# Designing a nanobody against a gliding motility-associated protein

The target is a gliding motility-associated C-terminal domain-containing protein from Sphingobacteriales.

Target sequence: MTGGIANAFTPNGDGINDYWKIKGIENYTNGTVSVFTRDGRQVYQSKGYAVPFDGTFNGKQLPAGVYYYVIDLKSCNLISGNVTILR

Starting nanobody, numbered sequentially along the chain: QVQLVESGGGLVQAGGSLRLSCAASGNDRKVIAEGWYRQTPGSQRELVATITSDINSPAGNTNYVDSVKGRFTISGDNAKNTVYLQMSSLKPEDTAVYYCNLLIPDLYRDNLAEYWGQGTQVTVSS

This is the structural model for those sequences.
Amino acid sequence: MTGGIANAFTPNGDGINDYWKIKGIENYTNGTVSVFTRDGRQVYQSKGYAVPFDGTFNGKQLPAGVYYYVIDLKSCNLISGNVTILR
Amino acid sequence: QVQLVESGGGLVQAGGSLRLSCAASGNDRKVIAEGWYRQTPGSQRELVATITSDINSPAGNTNYVDSVKGRFTISGDNAKNTVYLQMSSLKPEDTAVYYCNLLIPDLYRDNLAEYWGQGTQVTVSS
Repeated sequence: MTGGIANAFTPNGDGINDYWKIKGIENYTNGTVSVFTRDGRQVYQSKGYAVPFDGTFNGKQLPAGVYYYVIDLKSCNLISGNVTILR
Repeated sequence: QVQLVESGGGLVQAGGSLRLSCAASGNDRKVIAEGWYRQTPGSQRELVATITSDINSPAGNTNYVDSVKGRFTISGDNAKNTVYLQMSSLKPEDTAVYYCNLLIPDLYRDNLAEYWGQGTQVTVSS
């Protein structure tokens, strides 16, 4: 699972890497994915990753840079790391 | 320096209750996630309960391993920098060393840093 978590994406609307990719997340429909700013403010959450993270919050594009994630698969240790929005 | 200190463990009869506490010191950053884990000799550490920060829920989003649902409650007190595990209806299979864990932003590494306490022993006799 952890090897399939992309560390960057380019949500610029060109159809290429517009969403953060998490390979295998589709097997964990009760799992949650959360993304946070460096100061700990949540900018994304979903259950089962049904609507992939596209680098927006409240209808506005998030600044390029590093964000932190927490993935809770509900049966094992929390998975955390960072993901970069490139623009 | 962030330091975590667990307390509240001990010997208790089956059916009894304990409240574990984990006090954090040296942290001025928002705690992103907090949890309790447990370990028996010869086994890997296993998840017991977690709270993940949630913009739509001030108390956070909680999760429990199935074996403790309805018996254990995780909670946090941000004013005291403390996370609790209220344990009730304890069973001999709950016997383990319990560890608290926090995920906190680390400005220098630009990542979530993972902190662990030293552990507190819980022993449930039949």

All structures and outcomes here come from a prediction model, and none was measured.

## I55V+L112E

Problem: Binder I55 in CDR2 rests against target Q42 and makes a backbone hydrogen bond to it, while L112 in CDR3 lies on target Y68 and S80. What happens with a smaller side chain at 55 and an acid at 112?

Solution: The variant is a much poorer predicted binder and has no reliable placement on the target. Valine offers less surface, and glutamate may put charge where the aromatic ring suits a nonpolar neighbor. The starting design stays.

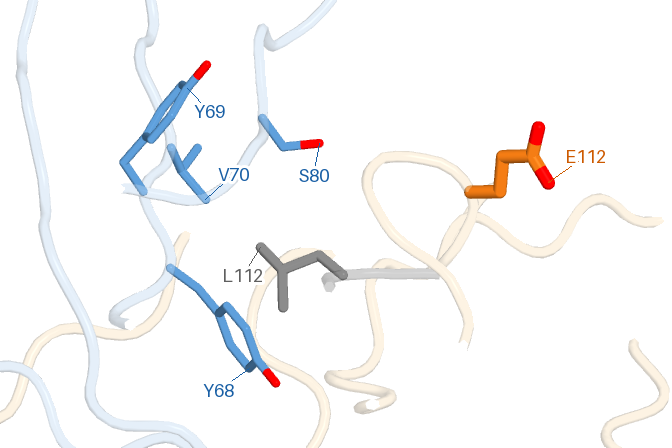
L112E overlaid on the earlier pose near target Y68 and S80, with the old side chain gray, the new one orange and target residues blue. Each close-up shows one of several predicted models, with close polar atoms joined by dashes; the text counts only contacts that most of the models share.

## T52Y+L112M

Problem: Binder T52 in CDR2 touches target V70, and L112 covers target Y68 and S80. How do tyrosine and methionine compare?

Solution: The modelled interaction gets weaker, and no dependable pose emerges. Tyrosine may be too bulky, or flexible methionine may fit less snugly than leucine.

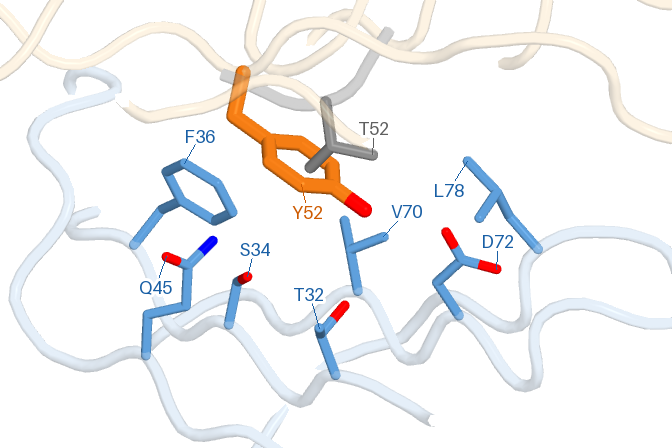
T52Y with target F36, V70, D72 and L78.

## I55T+L112T

Problem: Binder I55 meets target Q42, and L112 meets target Y68 and S80. What does threonine do in both places?

Solution: This is a large predicted loss, with the binder's position left uncertain. Both side chains become smaller and more polar, which probably costs nonpolar contact.

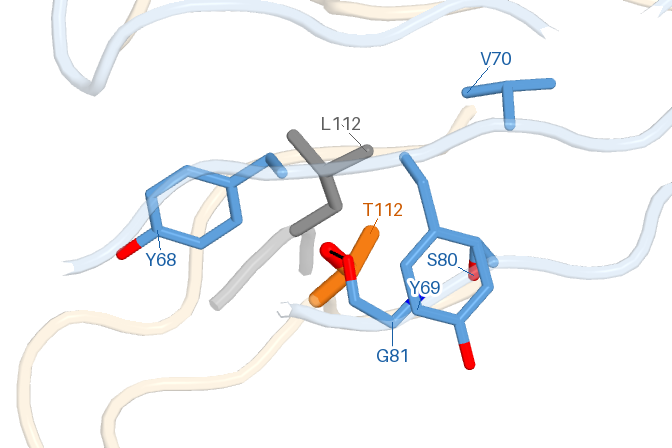
L112T with target Y68, V70 and S80.

## T50S+T52N

Problem: In CDR2, binder T50 leans on target L78 and T52 on target V70. How do serine and asparagine fare there?

Solution: The variant is less likely to bind, by the model, which finds no convincing arrangement. Each replacement gives up a threonine methyl group that plausibly suits these aliphatic partners.

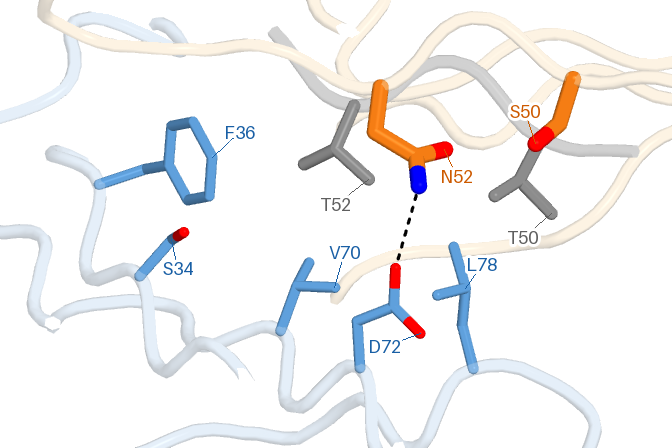
T52N and T50S with target V70, D72 and L78.

## A33V+D110Y

Problem: Binder A33 in CDR1 grazes target L78. D110 in CDR3 forms a salt bridge with target R38, hydrogen bonds to Y68 and touches V66. What follows when both grow?

Solution: The pair is expected to hurt, and the pose is unresolved. Tyrosine cannot form the salt bridge, a likely cost, though valine may contribute too.

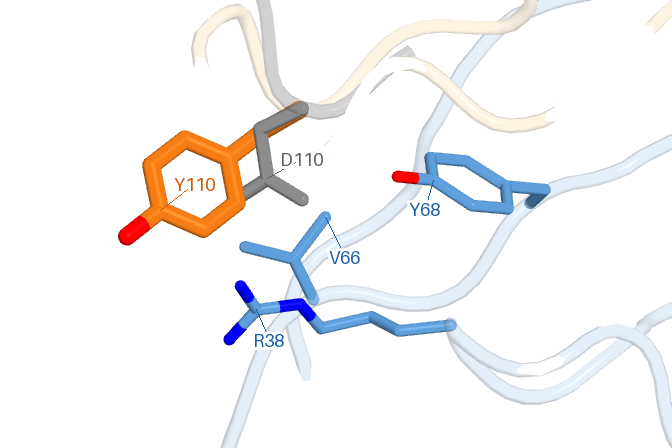
D110Y with target R38, V66 and Y68.

## S53T+N111P

Problem: Binder S53 in CDR2 touches target F36 and makes a backbone hydrogen bond to Q42. N111 in CDR3 brushes target Y68, G81 and N82. What do threonine and proline bring?

Solution: The modelled interaction gets far weaker, with no trustworthy pose. Proline removes a backbone hydrogen bond donor and may distort CDR3, while threonine's branching could disturb CDR2.

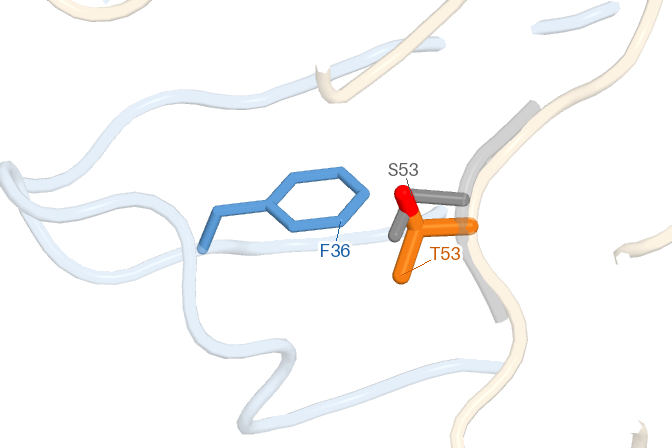
S53T with target F36.

## D54E+D106G

Problem: Binder D54 in CDR2 only skims target Q42 and Q45, as D106 in CDR3 does target Y68. What is the effect of lengthening one and removing the other's side chain?

Solution: The result is a poorer predicted binder that the model cannot place firmly. Such light contacts do not explain the loss.

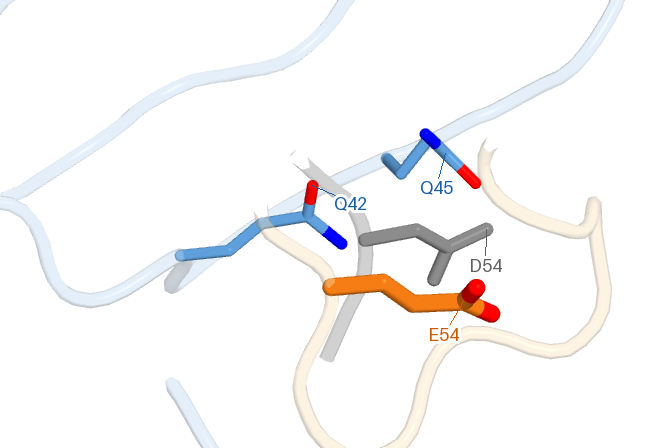
D54E with target Q42 and Q45.

## S53K+I55F

Problem: Binder S53 sits against target F36, I55 sits against target Q42, and both make backbone hydrogen bonds to Q42. How does CDR2 respond to two larger side chains?

Solution: This is a predicted gain, and the variant becomes the best design so far. K53 keeps the F36 contact and hydrogen bonds to the backbone of target G40. F55 retains its hold on Q42 and spreads over the target's V43–Q45 strand and F57. The ring probably covers surface that isoleucine cannot reach, although the two replacements are not tested separately.

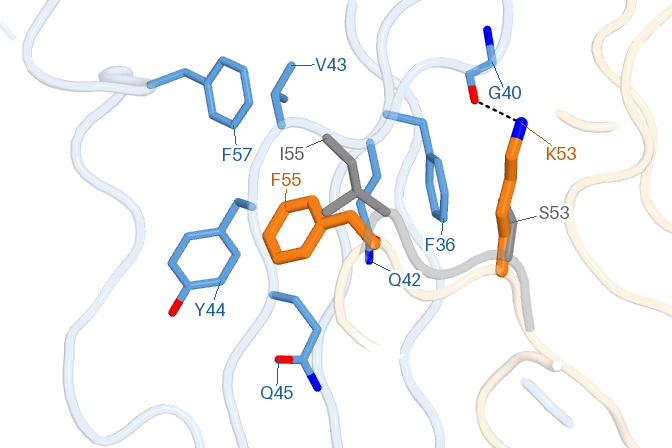
I55F and S53K with target F36, G40, Q42–Q45 and F57.

## L103T+L107F

Problem: In CDR3, binder L103 lightly touches target V70, L78 and S80, and L107 lies against target R38. What happens with threonine and phenylalanine?

Solution: The variant is far less likely to bind, by the model, and lacks a settled pose. Shortening 103 and making it polar beside a largely nonpolar patch is a plausible cause, but the new ring cannot be excluded.

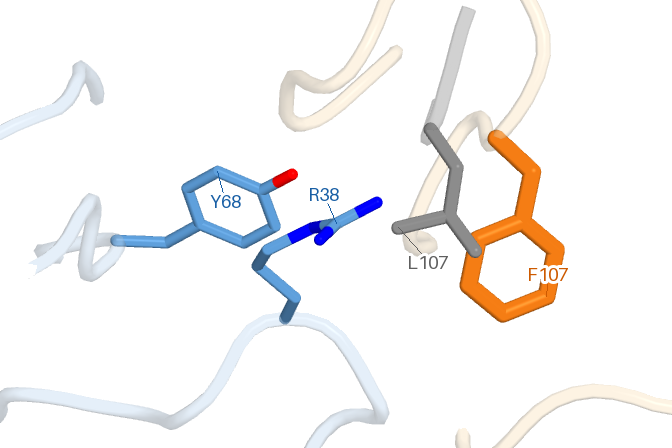
L107F with target R38 and Y68.

## P105W+L112Y

Problem: Binder P105 in CDR3 and L112 both press on target Y68, with L112 also reaching S80. How do aromatic replacements compare?

Solution: They bring a large predicted loss, and the complex is poorly defined. Two bulky rings may crowd Y68, and losing proline may loosen the loop.

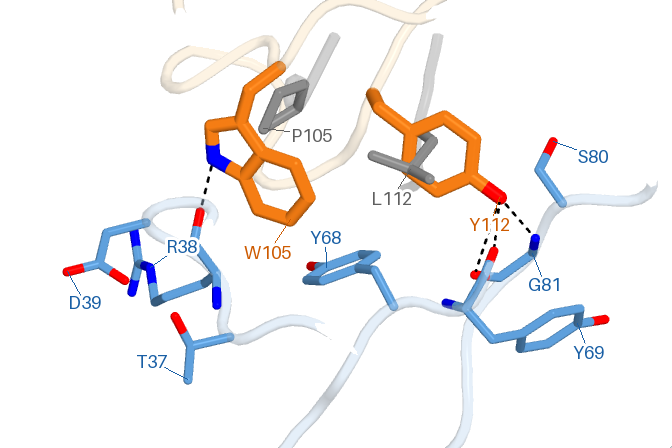
L112Y and P105W with target R38, Y68 and S80.

## K53L+N111R

Problem: Binder K53 contacts target F36 and hydrogen bonds to the G40 backbone, while N111 rests on target G81. What do leucine and arginine change?

Solution: The modelled interaction gets weaker, and the nanobody adopts a different pose. L53 now grazes target S80 and G81, and R111 grazes F36 and G40, so the two roughly trade sites. Arginine may be too large beside G81, or leucine may lack a useful polar group.

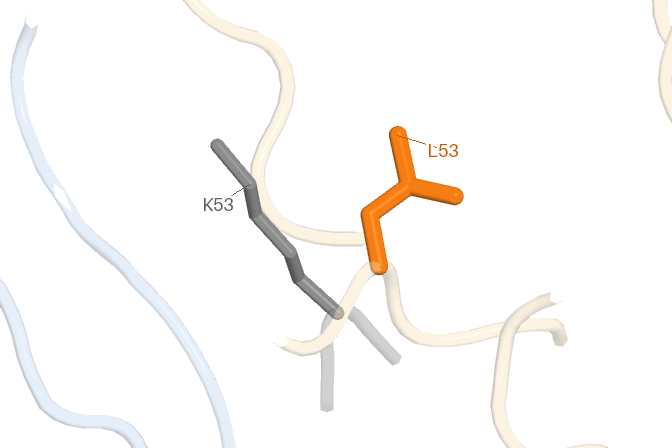
K53L with the earlier binder overlaid on the variant's pose, and no target residue near enough to draw.

## D54T+D110Y

Problem: Binder D54 skims target Q42 and Q45. D110 pairs with target R38, touches V66 and hydrogen bonds to Y68, and its backbone bonds to N82. What follows from replacing both acids?

Solution: The variant is a much poorer predicted binder with no credible pose. D110Y has now accompanied losses with different partners, which suggests that the salt bridge matters.

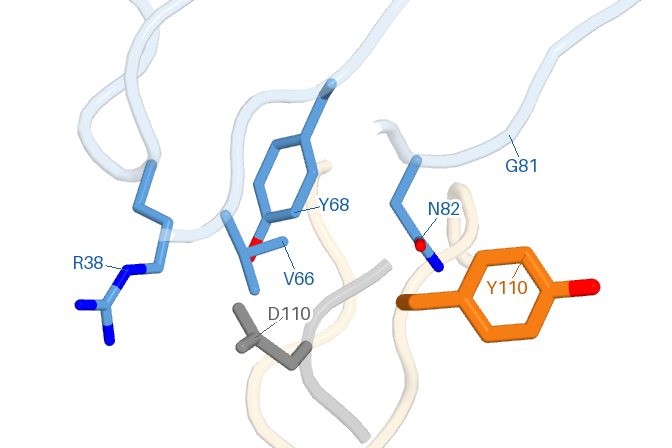
D110Y overlaid on the earlier pose, with target R38, V66, Y68 and N82.

## I32L+E114R

Problem: Binder I32 in CDR1 sits on target F36 and G40, while E114 in CDR3 has no lasting target contact. What do an isomer and a charge reversal do?

Solution: Together they are expected to help, and this becomes the best design so far. L32 keeps the same partners, and R114 hydrogen bonds to the backbone of target L78. Arginine's reach and hydrogen bond donors may supply a new anchor, though leucine could share the credit.

CDR2 also shifts. Binder T52 moves from target V70 to L78, D54 hydrogen bonds to Q45, and F55 switches its backbone bond from Q42 to Q45. Binder K53 loses its bond to G40.

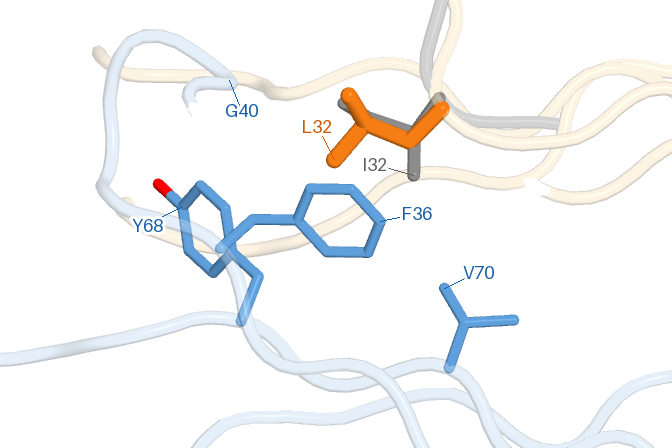
I32L with target F36, G40, Y68 and V70.

## T52I+P105I

Problem: Binder T52 now touches target L78, and P105 lies on target Y68. How does isoleucine perform at both positions?

Solution: The variant is far less likely to bind, by the model. I52 reaches target V70, D72 and L78, and I105 touches R38 and Y68. However, binder Y37 leaves target N77, and F55 loses Q45 as its backbone bond returns to Q42. The added bulk may push the interface out of its preferred fit despite the new contacts.

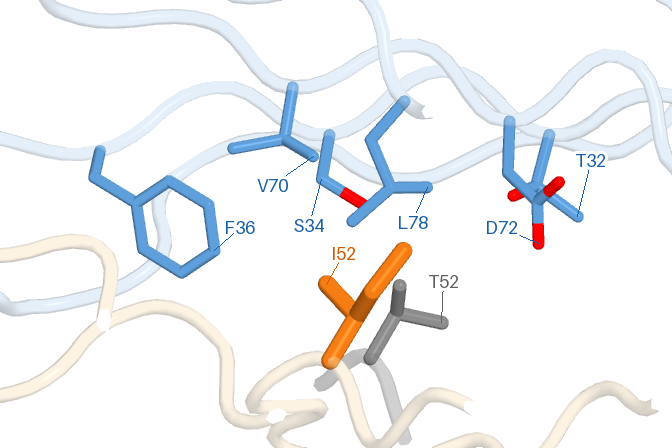
T52I with target V70, D72 and L78.

## L107Y+L112P

Problem: Binder L107 lies against target R38, and L112 against target Y68 and S80. What happens with tyrosine and proline?

Solution: Predicted binding is about unchanged, so neither replacement is carried forward from this variant. Y107 only brushes R38, while P112 keeps Y68 and touches G81. Binder L32 and the D106 backbone gain contact with target Y68, but D110 loses its bond there, and L103 trades target V70 and L78 for S80. These changes may roughly cancel.

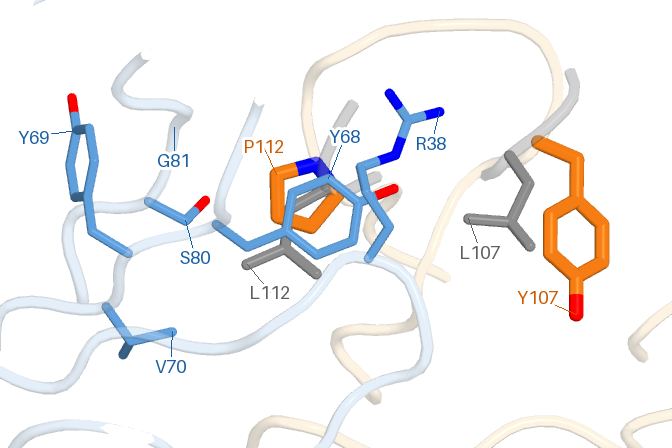
L112P and L107Y with target R38, Y68, S80 and G81.

## K30P+L107Y

Problem: Binder K30 in CDR1 touches target G40, and L107 touches target R38. How do proline and tyrosine fare on this target loop?

Solution: The modelled interaction gets stronger, and both replacements are kept. P30 rests on target D39 and G40, while Y107 lies against R38 and hydrogen bonds to its backbone. Binder L32 gains target Y68, and N111 contacts G81 and bonds to the N82 backbone. Proline may stiffen CDR1. Tyrosine lacks this bond to R38 when paired with L112P, so its value probably depends on its surroundings.

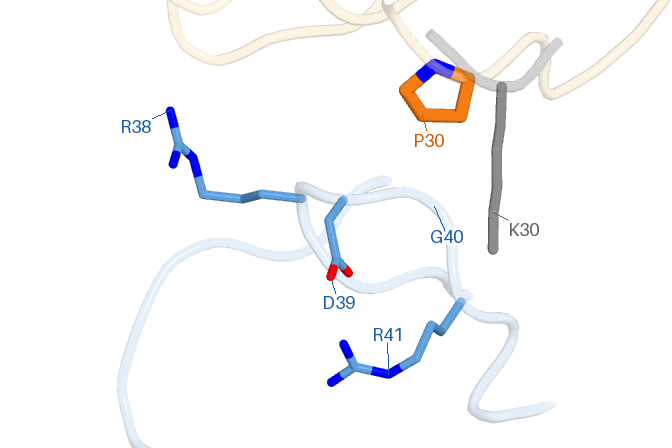
K30P with target R38, D39 and G40.

## K30P+I32L+S53K+I55F+L107Y+E114R

The best design overall carries these replacements. It is a far better predicted binder than the start, with a confidently modelled interface.

Final sequence: QVQLVESGGGLVQAGGSLRLSCAASGNDRPVLAEGWYRQTPGSQRELVATITKDFNSPAGNTNYVDSVKGRFTISGDNAKNTVYLQMSSLKPEDTAVYYCNLLIPDYYRDNLARYWGQGTQVTVSS

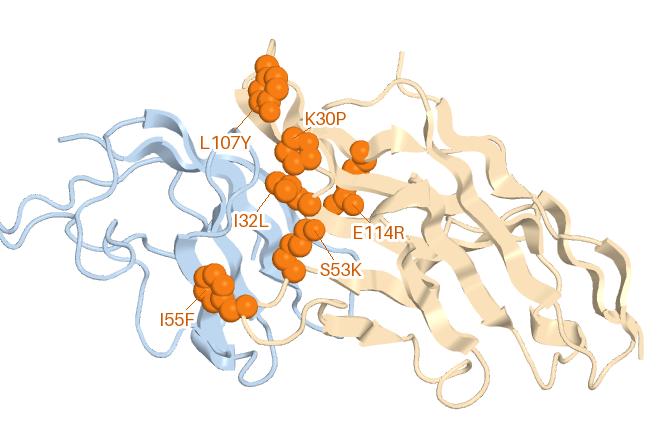
The final complex, with the target pale blue, the binder pale orange and side chains that differ from the start as orange spheres.

## What the predictions favor

Because replacements come in pairs, preferences at single positions remain inferences.

In CDR2, the predictions favor a broad aromatic side chain at binder 55, covering target Q42–Q45 and F57. Beside it, K53 lies on target F36 and D54 hydrogen bonds to Q45. Compact threonines at 50 and 52 suit target L78. In CDR1, proline at 30 fits the target's D39–G40 turn, and leucine at 32 spans F36 and Y68.

In CDR3, they favor nonpolar side chains of modest size: L103 on target V70, L78 and S80, with P105 and L112 against Y68. Polar anchors surround these. Binder D110 supplies the negative charge for target R38, Y107 bonds to that residue's backbone, N111 bonds to N82, and R114 reaches the L78 backbone. Framework N63 adds a bond to the backbone of target K74.

The predictions argue against shrinking 55, enlarging 52 or 105, removing the acid at 110, or putting proline or arginine at 111. At 112, glutamate, threonine, methionine and tyrosine all accompany predicted losses, and only proline appears tolerated in place of leucine.